Mutations at the interface of a nanobody designed against RlpA

The target was the bacterial protein RlpA, a probable endolytic peptidoglycan transglycosylase.

Target sequence: MYQFYETGNGSWYGKELHGRATASGERFNMNEYTAAHKYLPFGTIVEVTNINTGKMVTARINDRGPFRHGRVLDLSSKAFSAIANTSQGVIPMEIRIVSYPQLSTQ

Starting nanobody (both chains numbered sequentially): QVQLVESGGGLVQPGRSLRLSCAASGYTDSLDYVAWYRQAPGKQRELVASIVLGVRINYADSVKGRFTISRDNGKNTVYLQMNSLKPEDTAVYYCNVNGIHYWGQGTQVTVSS

Computed backbone of the complex, before any changes:
């Protein structure tokens, strides 16, 4: 069982953002399992549960946000589709930490 | 429409200072994520400095102690004070607000004798 981190509403990135640079510097690929979070280190792996259905997906943090009040996570369309129909727009999510990124040795 | 416009770049000698500004015209929310990135030719864009929700400030190791990020919510403006500039700081500097959503077009900083 992974460490509980946060609950709140979350959504997904539209395809119009595909190919744009994220806050981590990598480009957003809507077909990868990625997410935006306000604070979690880039490279953090999270388990995201759709609270309504219990469906789960893992995603890697590679962007910042969302900064809308009441929102805790935005998933790639691929990751969101694993736990909900994208037409739902916003779902209640539970976020657990799978792993934090390893610190680089220099 | 939100438009980020960077200014303050230029050509300077090593050891000198520059101050970059980024005006976020049309942006109506609080500046909750603001950051400066840079990209040298042939390299990936890298984070230089960021402020998250006004309280968490991060710097790349290569600029700690030399660069300072700040913001002025009243002026809708983000700043990067760059001191003790080195040739390796040569890059296009991009302003970012709100991660993937808003990027400036960039301002060139060249540090060369």
């Amino acid at each position: 069982m992974y460490q509980f981190y946060e609950t709140g509403n979350g959504s997904w990135y539209g395809k119009e953002l595909h190919g744009r640079a994220t806050a981590s510097g990598e480009r957003f690929n809507m077909n990868e399992y990625t997410a935006a979070h306000k604070y979690l280190p880039f490279g953090t792996i999270v388990e995201v549960t759709n609270i309504n259905t219990g469906k789960m997906v893992t995603a890697r943090i590679n962007d910042r946000g969302p900064f809308r009040h009441g929102r805790v996570l935005d998933l790639s369309s691929k990751a969101f589709s694993a736990i909900a129909n994208t037409s739902q727009g916003v779902i209640p999510m539970e976020i657990r930490i799978v792993s934090y990124p390893q610190l680089s040795t220099q | 429409q939100v438009q980020l416009v960077e200014s303050g770049g230029g050509l300077v000698q090593p050891g000198r200072s520059l101050r970059l500004s980024c005006a976020a015209s049309g942006y109506t929310d609080s500046l909750d994520y603001v950051a400066w990135y840079r990209q040298a030719p042939g390299k990936q864009r890298e984070l230089v400095a960021s402020i998250v929700l006004g309280v968490r400030i991060n710097y790349a190791d290569s600029v700690k102690g030399r660069f300072t990020i700040s913001r002025d919510n009243g002026k809708n403006t983000v700043y990067l004070q760059m001191n003790s500039l080195k040739p390796e700081d040569t890059a296009v500097y991009y302003c970012n607000v709100n991660g993937i959503h808003y990027w400036g077009q960039g301002t060139q900083v060249t540090v060369s004798s």

All structures and binding outcomes here were predicted in silico from a model of the interface, and none was measured.

1. The first variant carried Gly99→Ser in CDR3 of the binder, where the glycine only grazed target Ala23 and Asp63. With this mutation in place, predicted binding was far weaker than for the starting design, which remained the parent. No reliable bound structure emerged. The loop may need the small size or backbone freedom of glycine to lie this close to the target.

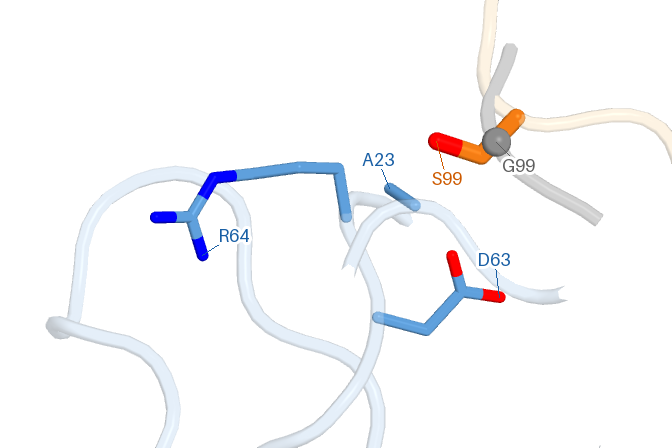
Gly99→Ser laid onto the parent's pose, with the old residue in gray, the new side chain in orange and target Ala23, Asp63 and Arg64 in blue. Only one of the repeated predictions is pictured each time, with dashes for its possible hydrogen bonds; some don't hold up in repeat predictions, and the text doesn't count them.

2. His101→Ile changed a CDR3 residue whose backbone formed a hydrogen bond with target Arg20. Predicted affinity was severely compromised, and the mutation was dropped. The variant could not be placed on the target with confidence. A backbone bond alone did not explain this sensitivity, but a β-branched side chain may fit the site less well than a flat ring.

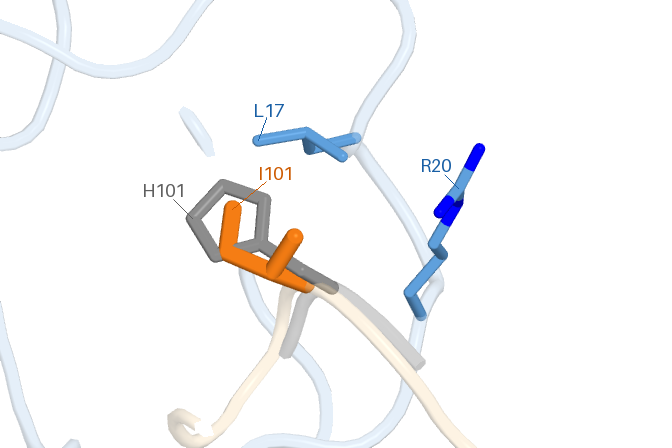
His101→Ile beside target Leu17 and Arg20.

3. Leu53→Gly in CDR2 was combined with Ile100→Val in CDR3. Leu53 had rested against target Lys38, Tyr39 and Phe67. Ile100 had nestled among target Tyr13, Leu17, Arg20, Thr22, Phe28 and Asp63, its backbone hydrogen-bonded to Arg20 and Asp63. Versus the parent, this variant was predicted to be much the weaker binder and was discarded. Its binding mode was uncertain. Both mutations removed nonpolar surface, a likely cost that could not be assigned to either alone.

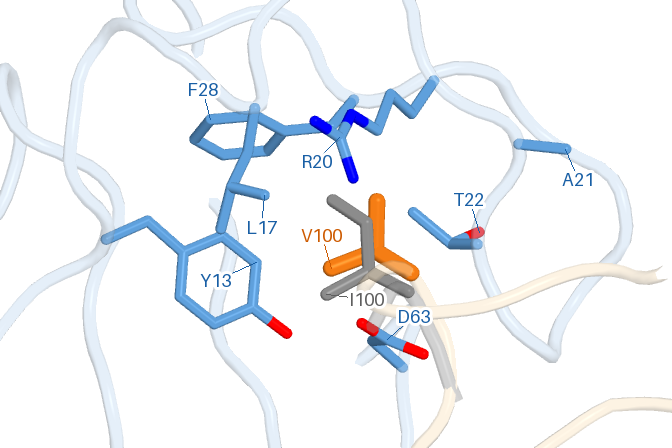
Ile100→Val among target Tyr13, Leu17, Arg20, Thr22, Phe28 and Asp63.

4. Tyr33→Glu replaced a CDR1 ring that lay against target Ala23, Arg64 and Phe67. The mutation left the binder's modelled hold on the target far looser, and the parent was kept. No dependable complex was obtained. Although glutamate could in principle pair with Arg64, this patch probably needs a broad aromatic surface more than a complementary charge.

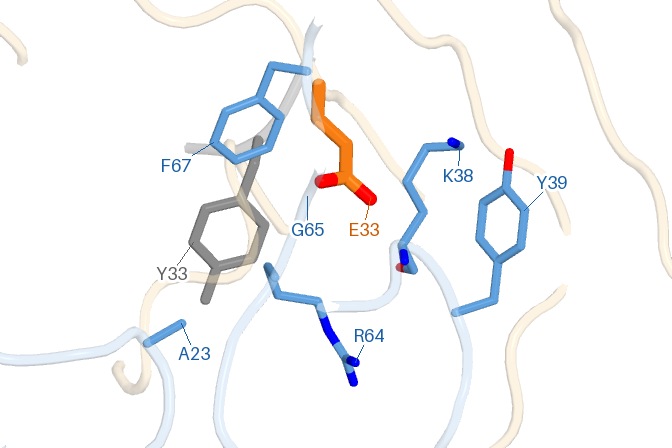
Tyr33→Glu near target Ala23, Arg64 and Phe67.

5. Val52→Ile added one carbon to a CDR2 side chain that touched target Tyr39 and Phe67. With isoleucine in place, computed binding was stronger, and this variant became the parent. Ile52 contacted Tyr39 but no longer Phe67, so the contacts alone did not explain the gain. The larger aliphatic group may have fitted the tyrosine ring more snugly.

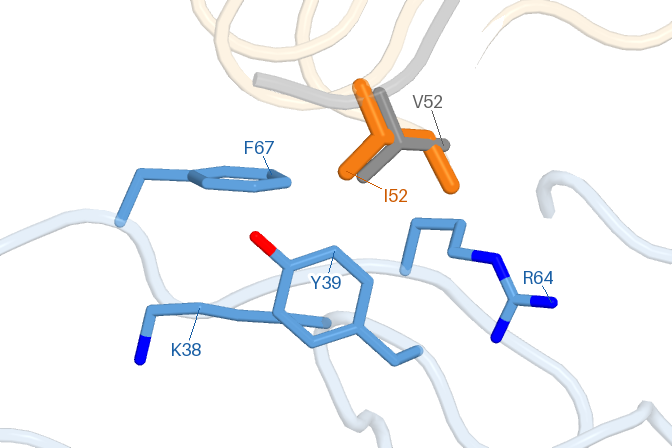
Val52→Ile with target Lys38, Tyr39, Arg64 and Phe67.

6. Asp32→Phe in CDR1 was paired with Gly99→Ser in CDR3. Asp32 had leaned on target Phe67, while Gly99 lightly brushed target Ala21, Ala23 and Asp63. Predicted affinity fell sharply, and neither mutation was retained. The model found no convincing bound arrangement. Ser99 had already been damaging alone and could account for the loss, leaving the effect of Phe32 unknown.

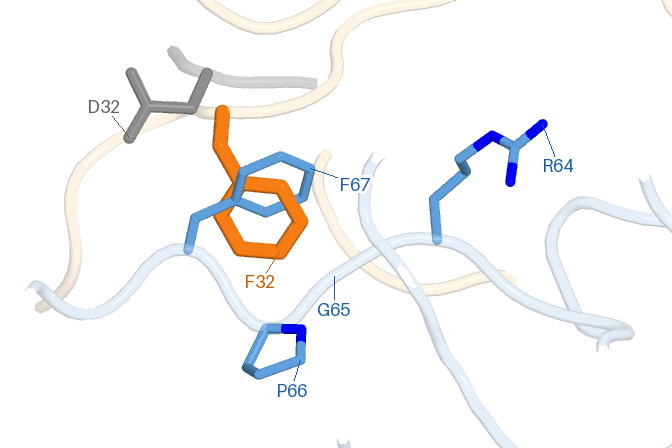
Asp32→Phe laid onto the parent's pose near target Arg64, Gly65, Pro66 and Phe67.

7. Tyr33→Asn and Gly99→Asp altered the CDR1 ring that met target Ala23, Arg64 and Phe67 and the CDR3 glycine that skimmed target Ala21, Ala23 and Asp63. The variant was expected to bind far more weakly than the parent and was set aside. Its position on the target was unresolved. Asparagine probably gave up aromatic packing, and aspartate may have crowded the loop or repelled Asp63, but these effects were not separated.

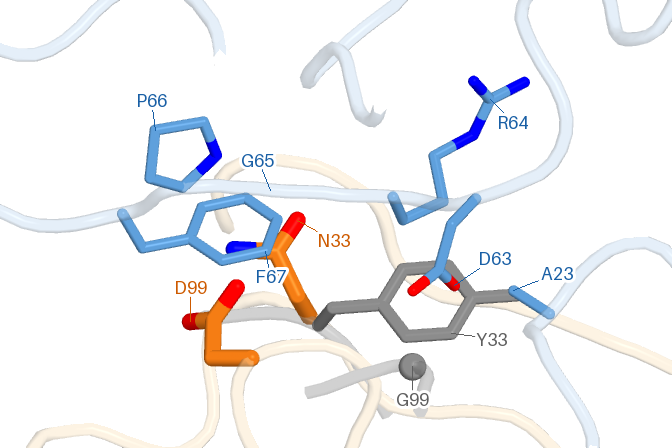
Gly99→Asp and Tyr33→Asn superimposed on the parent's pose, with target Ala23, Asp63, Arg64 and Phe67.

8. Leu53→Met and Arg56→Met were introduced together in CDR2. In the parent, Leu53 touched target Tyr39 and Phe67, and Arg56 touched Tyr39. The pair tightened the binder's predicted hold and was carried forward with Ile52 as the new parent. Each methionine kept the partners of the residue it replaced. Flexible, uncharged chains may have settled better around the target's aromatic rings, although neither mutation could be credited individually.

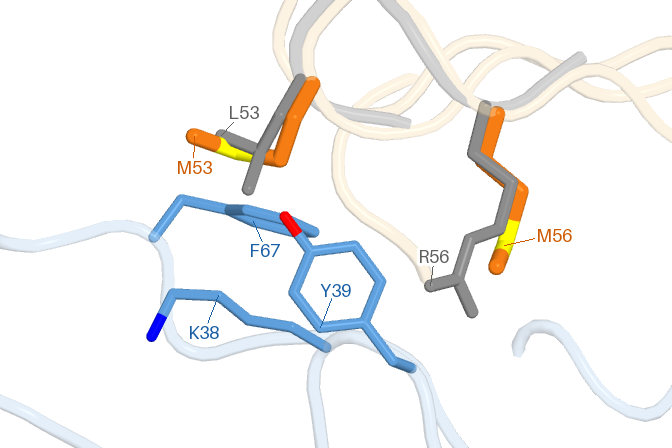
Leu53→Met and Arg56→Met beside target Lys38, Tyr39 and Phe67.

9. Ile52→Met put a longer, unbranched chain at a CDR2 position that contacted target Tyr39. With this mutation in place, modelled binding was far weaker than for the parent, so Ile52 stayed. Met52 reached target Arg64 and Phe67 as well as Tyr39, so wider contact did not mean a better design. A compact, β-branched residue may support the loop better, or methionine may have crowded Arg64.

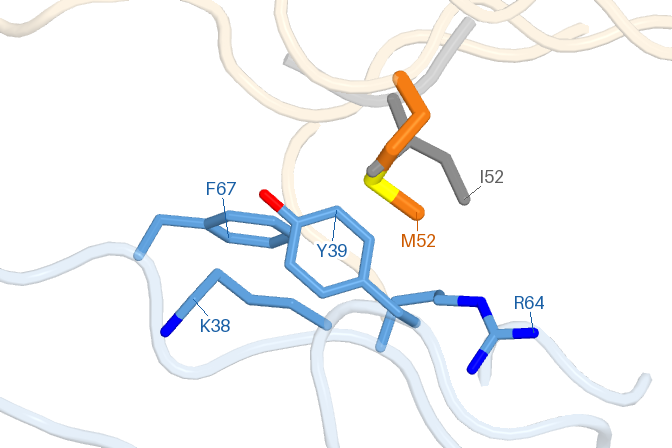
Ile52→Met with target Lys38, Tyr39, Arg64 and Phe67.

10. Ile100→Trp enlarged the CDR3 residue that sat among target Tyr13, Leu17, Arg20, Thr22, Phe28 and Asp63 and bonded through its backbone to Asp63. Computed affinity was greatly reduced, and the parent stood. No trustworthy pose was found. The indole was probably too bulky for a pocket that isoleucine already filled.

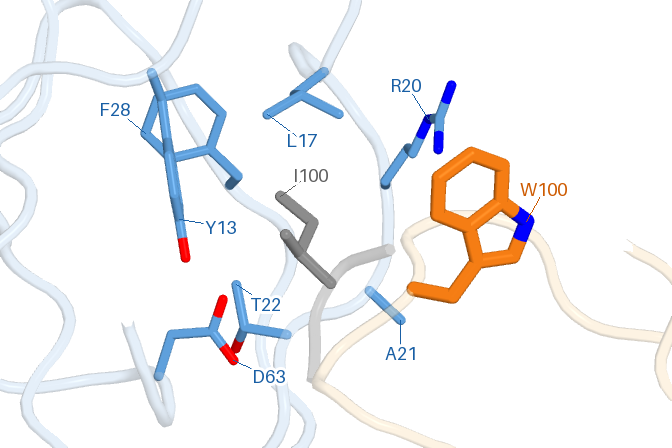
Ile100→Trp laid onto the parent's pose among target Tyr13, Leu17, Arg20, Thr22, Phe28 and Asp63.

11. Met56→Ile in CDR2 accompanied His101→Phe in CDR3. Met56 had lain against target Tyr39, and the His101 backbone had bonded to target Arg20. Versus the parent, the variant was predicted to be about as good a binder, and it was not adopted. Ile56 still touched Tyr39. Phe101 lost the Arg20 bond but packed against target Tyr13 and Leu17, while binder Ile100 lost its packing against Asp63. New aromatic contacts may have offset these losses, though opposing effects of the two mutations could not be excluded.

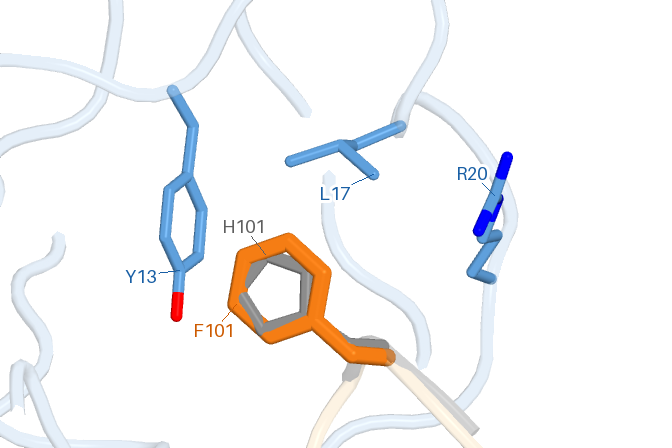
His101→Phe beside target Tyr13, Leu17 and Arg20.

12. Tyr33→His was combined with His101→Asn. The CDR1 tyrosine had contacted target Ala23, Arg64 and Phe67, and the CDR3 histidine had made the backbone bond to target Arg20. Together the mutations left the predicted hold much looser, and both were rejected. The complex could not be modelled with confidence. A smaller, more polar ring at position 33, the loss of a ring at 101, or both may have been responsible.

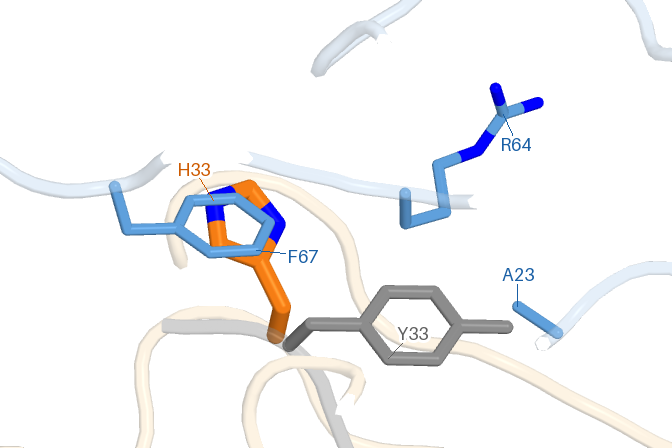
Tyr33→His superimposed on the parent's pose near target Ala23, Arg64 and Phe67.

13. Tyr33→Lys placed a flexible, positively charged chain where the CDR1 ring met target Ala23, Arg64 and Phe67. With lysine there, binding was computed to be far weaker than for the parent, which was retained. No clear binding mode emerged. Repulsion from Arg64 was possible, but since glutamate had also fared badly, loss of the tyrosine's packing was the simpler inference.

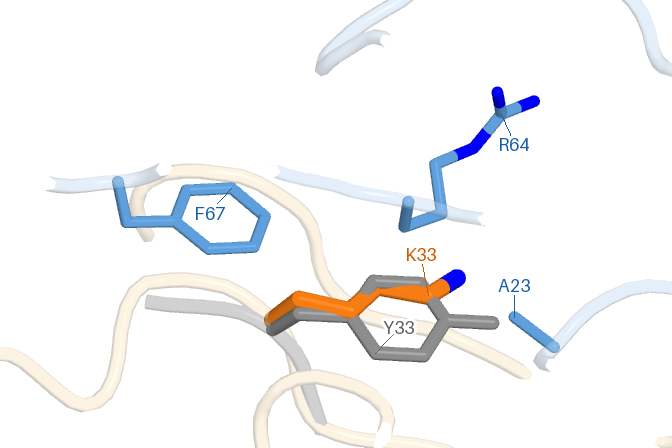
Tyr33→Lys laid onto the parent's pose beside target Ala23, Arg64 and Phe67.

14. Ile52→Met in CDR2 was paired with Asn98→Ser in CDR3. Ile52 had touched target Tyr39, and Asn98 target Phe67. Predicted affinity was heavily compromised, and the parent was unchanged. Ser98 preserved the Phe67 contact, whereas Met52 left Tyr39 for target Arg64. Methionine had been costly here on its own and probably sufficed to explain the result, so little could be concluded about serine.

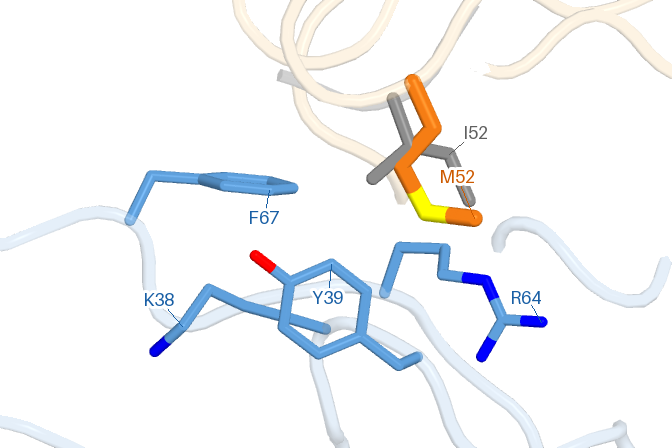
Ile52→Met in the double variant, near target Lys38, Tyr39, Arg64 and Phe67.

15. His101→Glu introduced an acid at the CDR3 position whose backbone bonded to target Arg20. Versus the parent, this variant was modelled as a far weaker binder and was not kept. Its contacts could not be assigned reliably. Despite the nearby arginine, a carboxylate probably suited the surface of target Tyr13 and Leu17 less well than a histidine or phenylalanine ring.

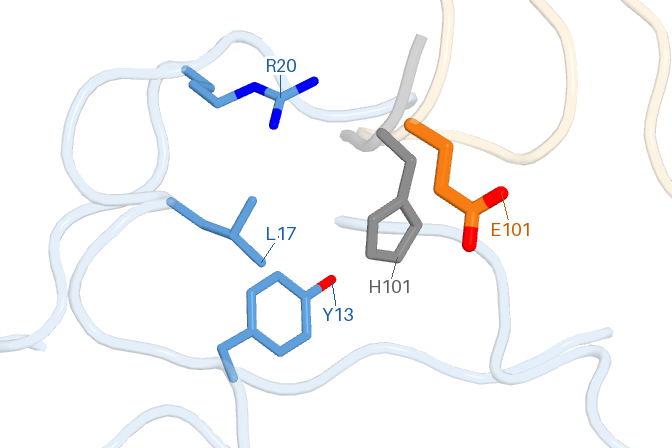
His101→Glu with target Tyr13, Leu17 and Arg20.

16. Tyr33→Glu in CDR1 was joined by Ile100→Leu in CDR3. Tyr33 had covered target Ala23, Arg64 and Phe67, and Ile100 had occupied the target pocket that includes Tyr13, Phe28 and Asp63. The mutations left the expected hold on the target far looser and were discarded. No credible bound structure resulted. Glu33 had caused a large loss by itself, so whether the pocket accepts leucine remained open.

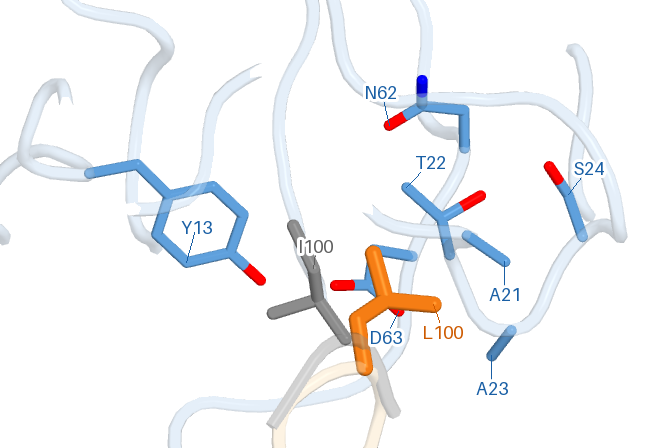
Ile100→Leu laid onto the parent's pose near target Tyr13, Thr22, Ala23 and Asp63.

The best design was variant 8, which carried Val52→Ile, Leu53→Met and Arg56→Met, all in CDR2. It was predicted to bind far better than the starting nanobody, and its interface was modelled with moderate confidence.

Final sequence: QVQLVESGGGLVQPGRSLRLSCAASGYTDSLDYVAWYRQAPGKQRELVASIIMGVMINYADSVKGRFTISRDNGKNTVYLQMNSLKPEDTAVYYCNVNGIHYWGQGTQVTVSS

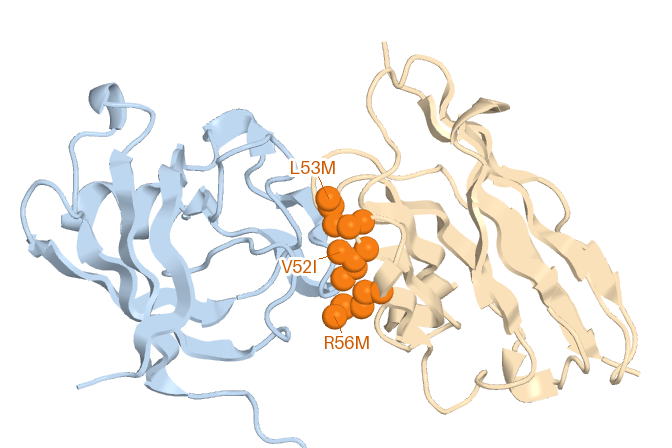
The final complex, with the target in pale blue, the binder in pale orange and the side chains that differ from the start as orange spheres.

Against this target, the predictions favored preserving the CDR1 and CDR3 contacts while adjusting the nonpolar surface of CDR2. Binder Ile100 filled the pocket formed by target Tyr13, Leu17, Arg20, Thr22, Phe28 and Asp63. It was best flanked by glycine at 99 and a ring at 101, either histidine or possibly phenylalanine. Binder Tyr33 supplied an aromatic face to target Ala23, Arg64 and Phe67, with binder Asp32 and Asn98 also touching Phe67. Framework Tyr37 and Trp103 hydrogen-bonded to the target backbone at Ala23 and Ala21, respectively, but were never varied. Around target Tyr39, the preferred residues were isoleucine at 52 and the methionine pair at 53 and 56, with isoleucine apparently tolerated at 56.

The predictions disfavored a charge of either sign at binder position 33, methionine at 52, even a small side chain at 99, tryptophan at 100, and isoleucine or glutamate at 101. Shrinking positions 53 and 100 together was also costly. Overall, they favored closely fitted aliphatic and aromatic side chains over new acidic residues placed near the target's arginines.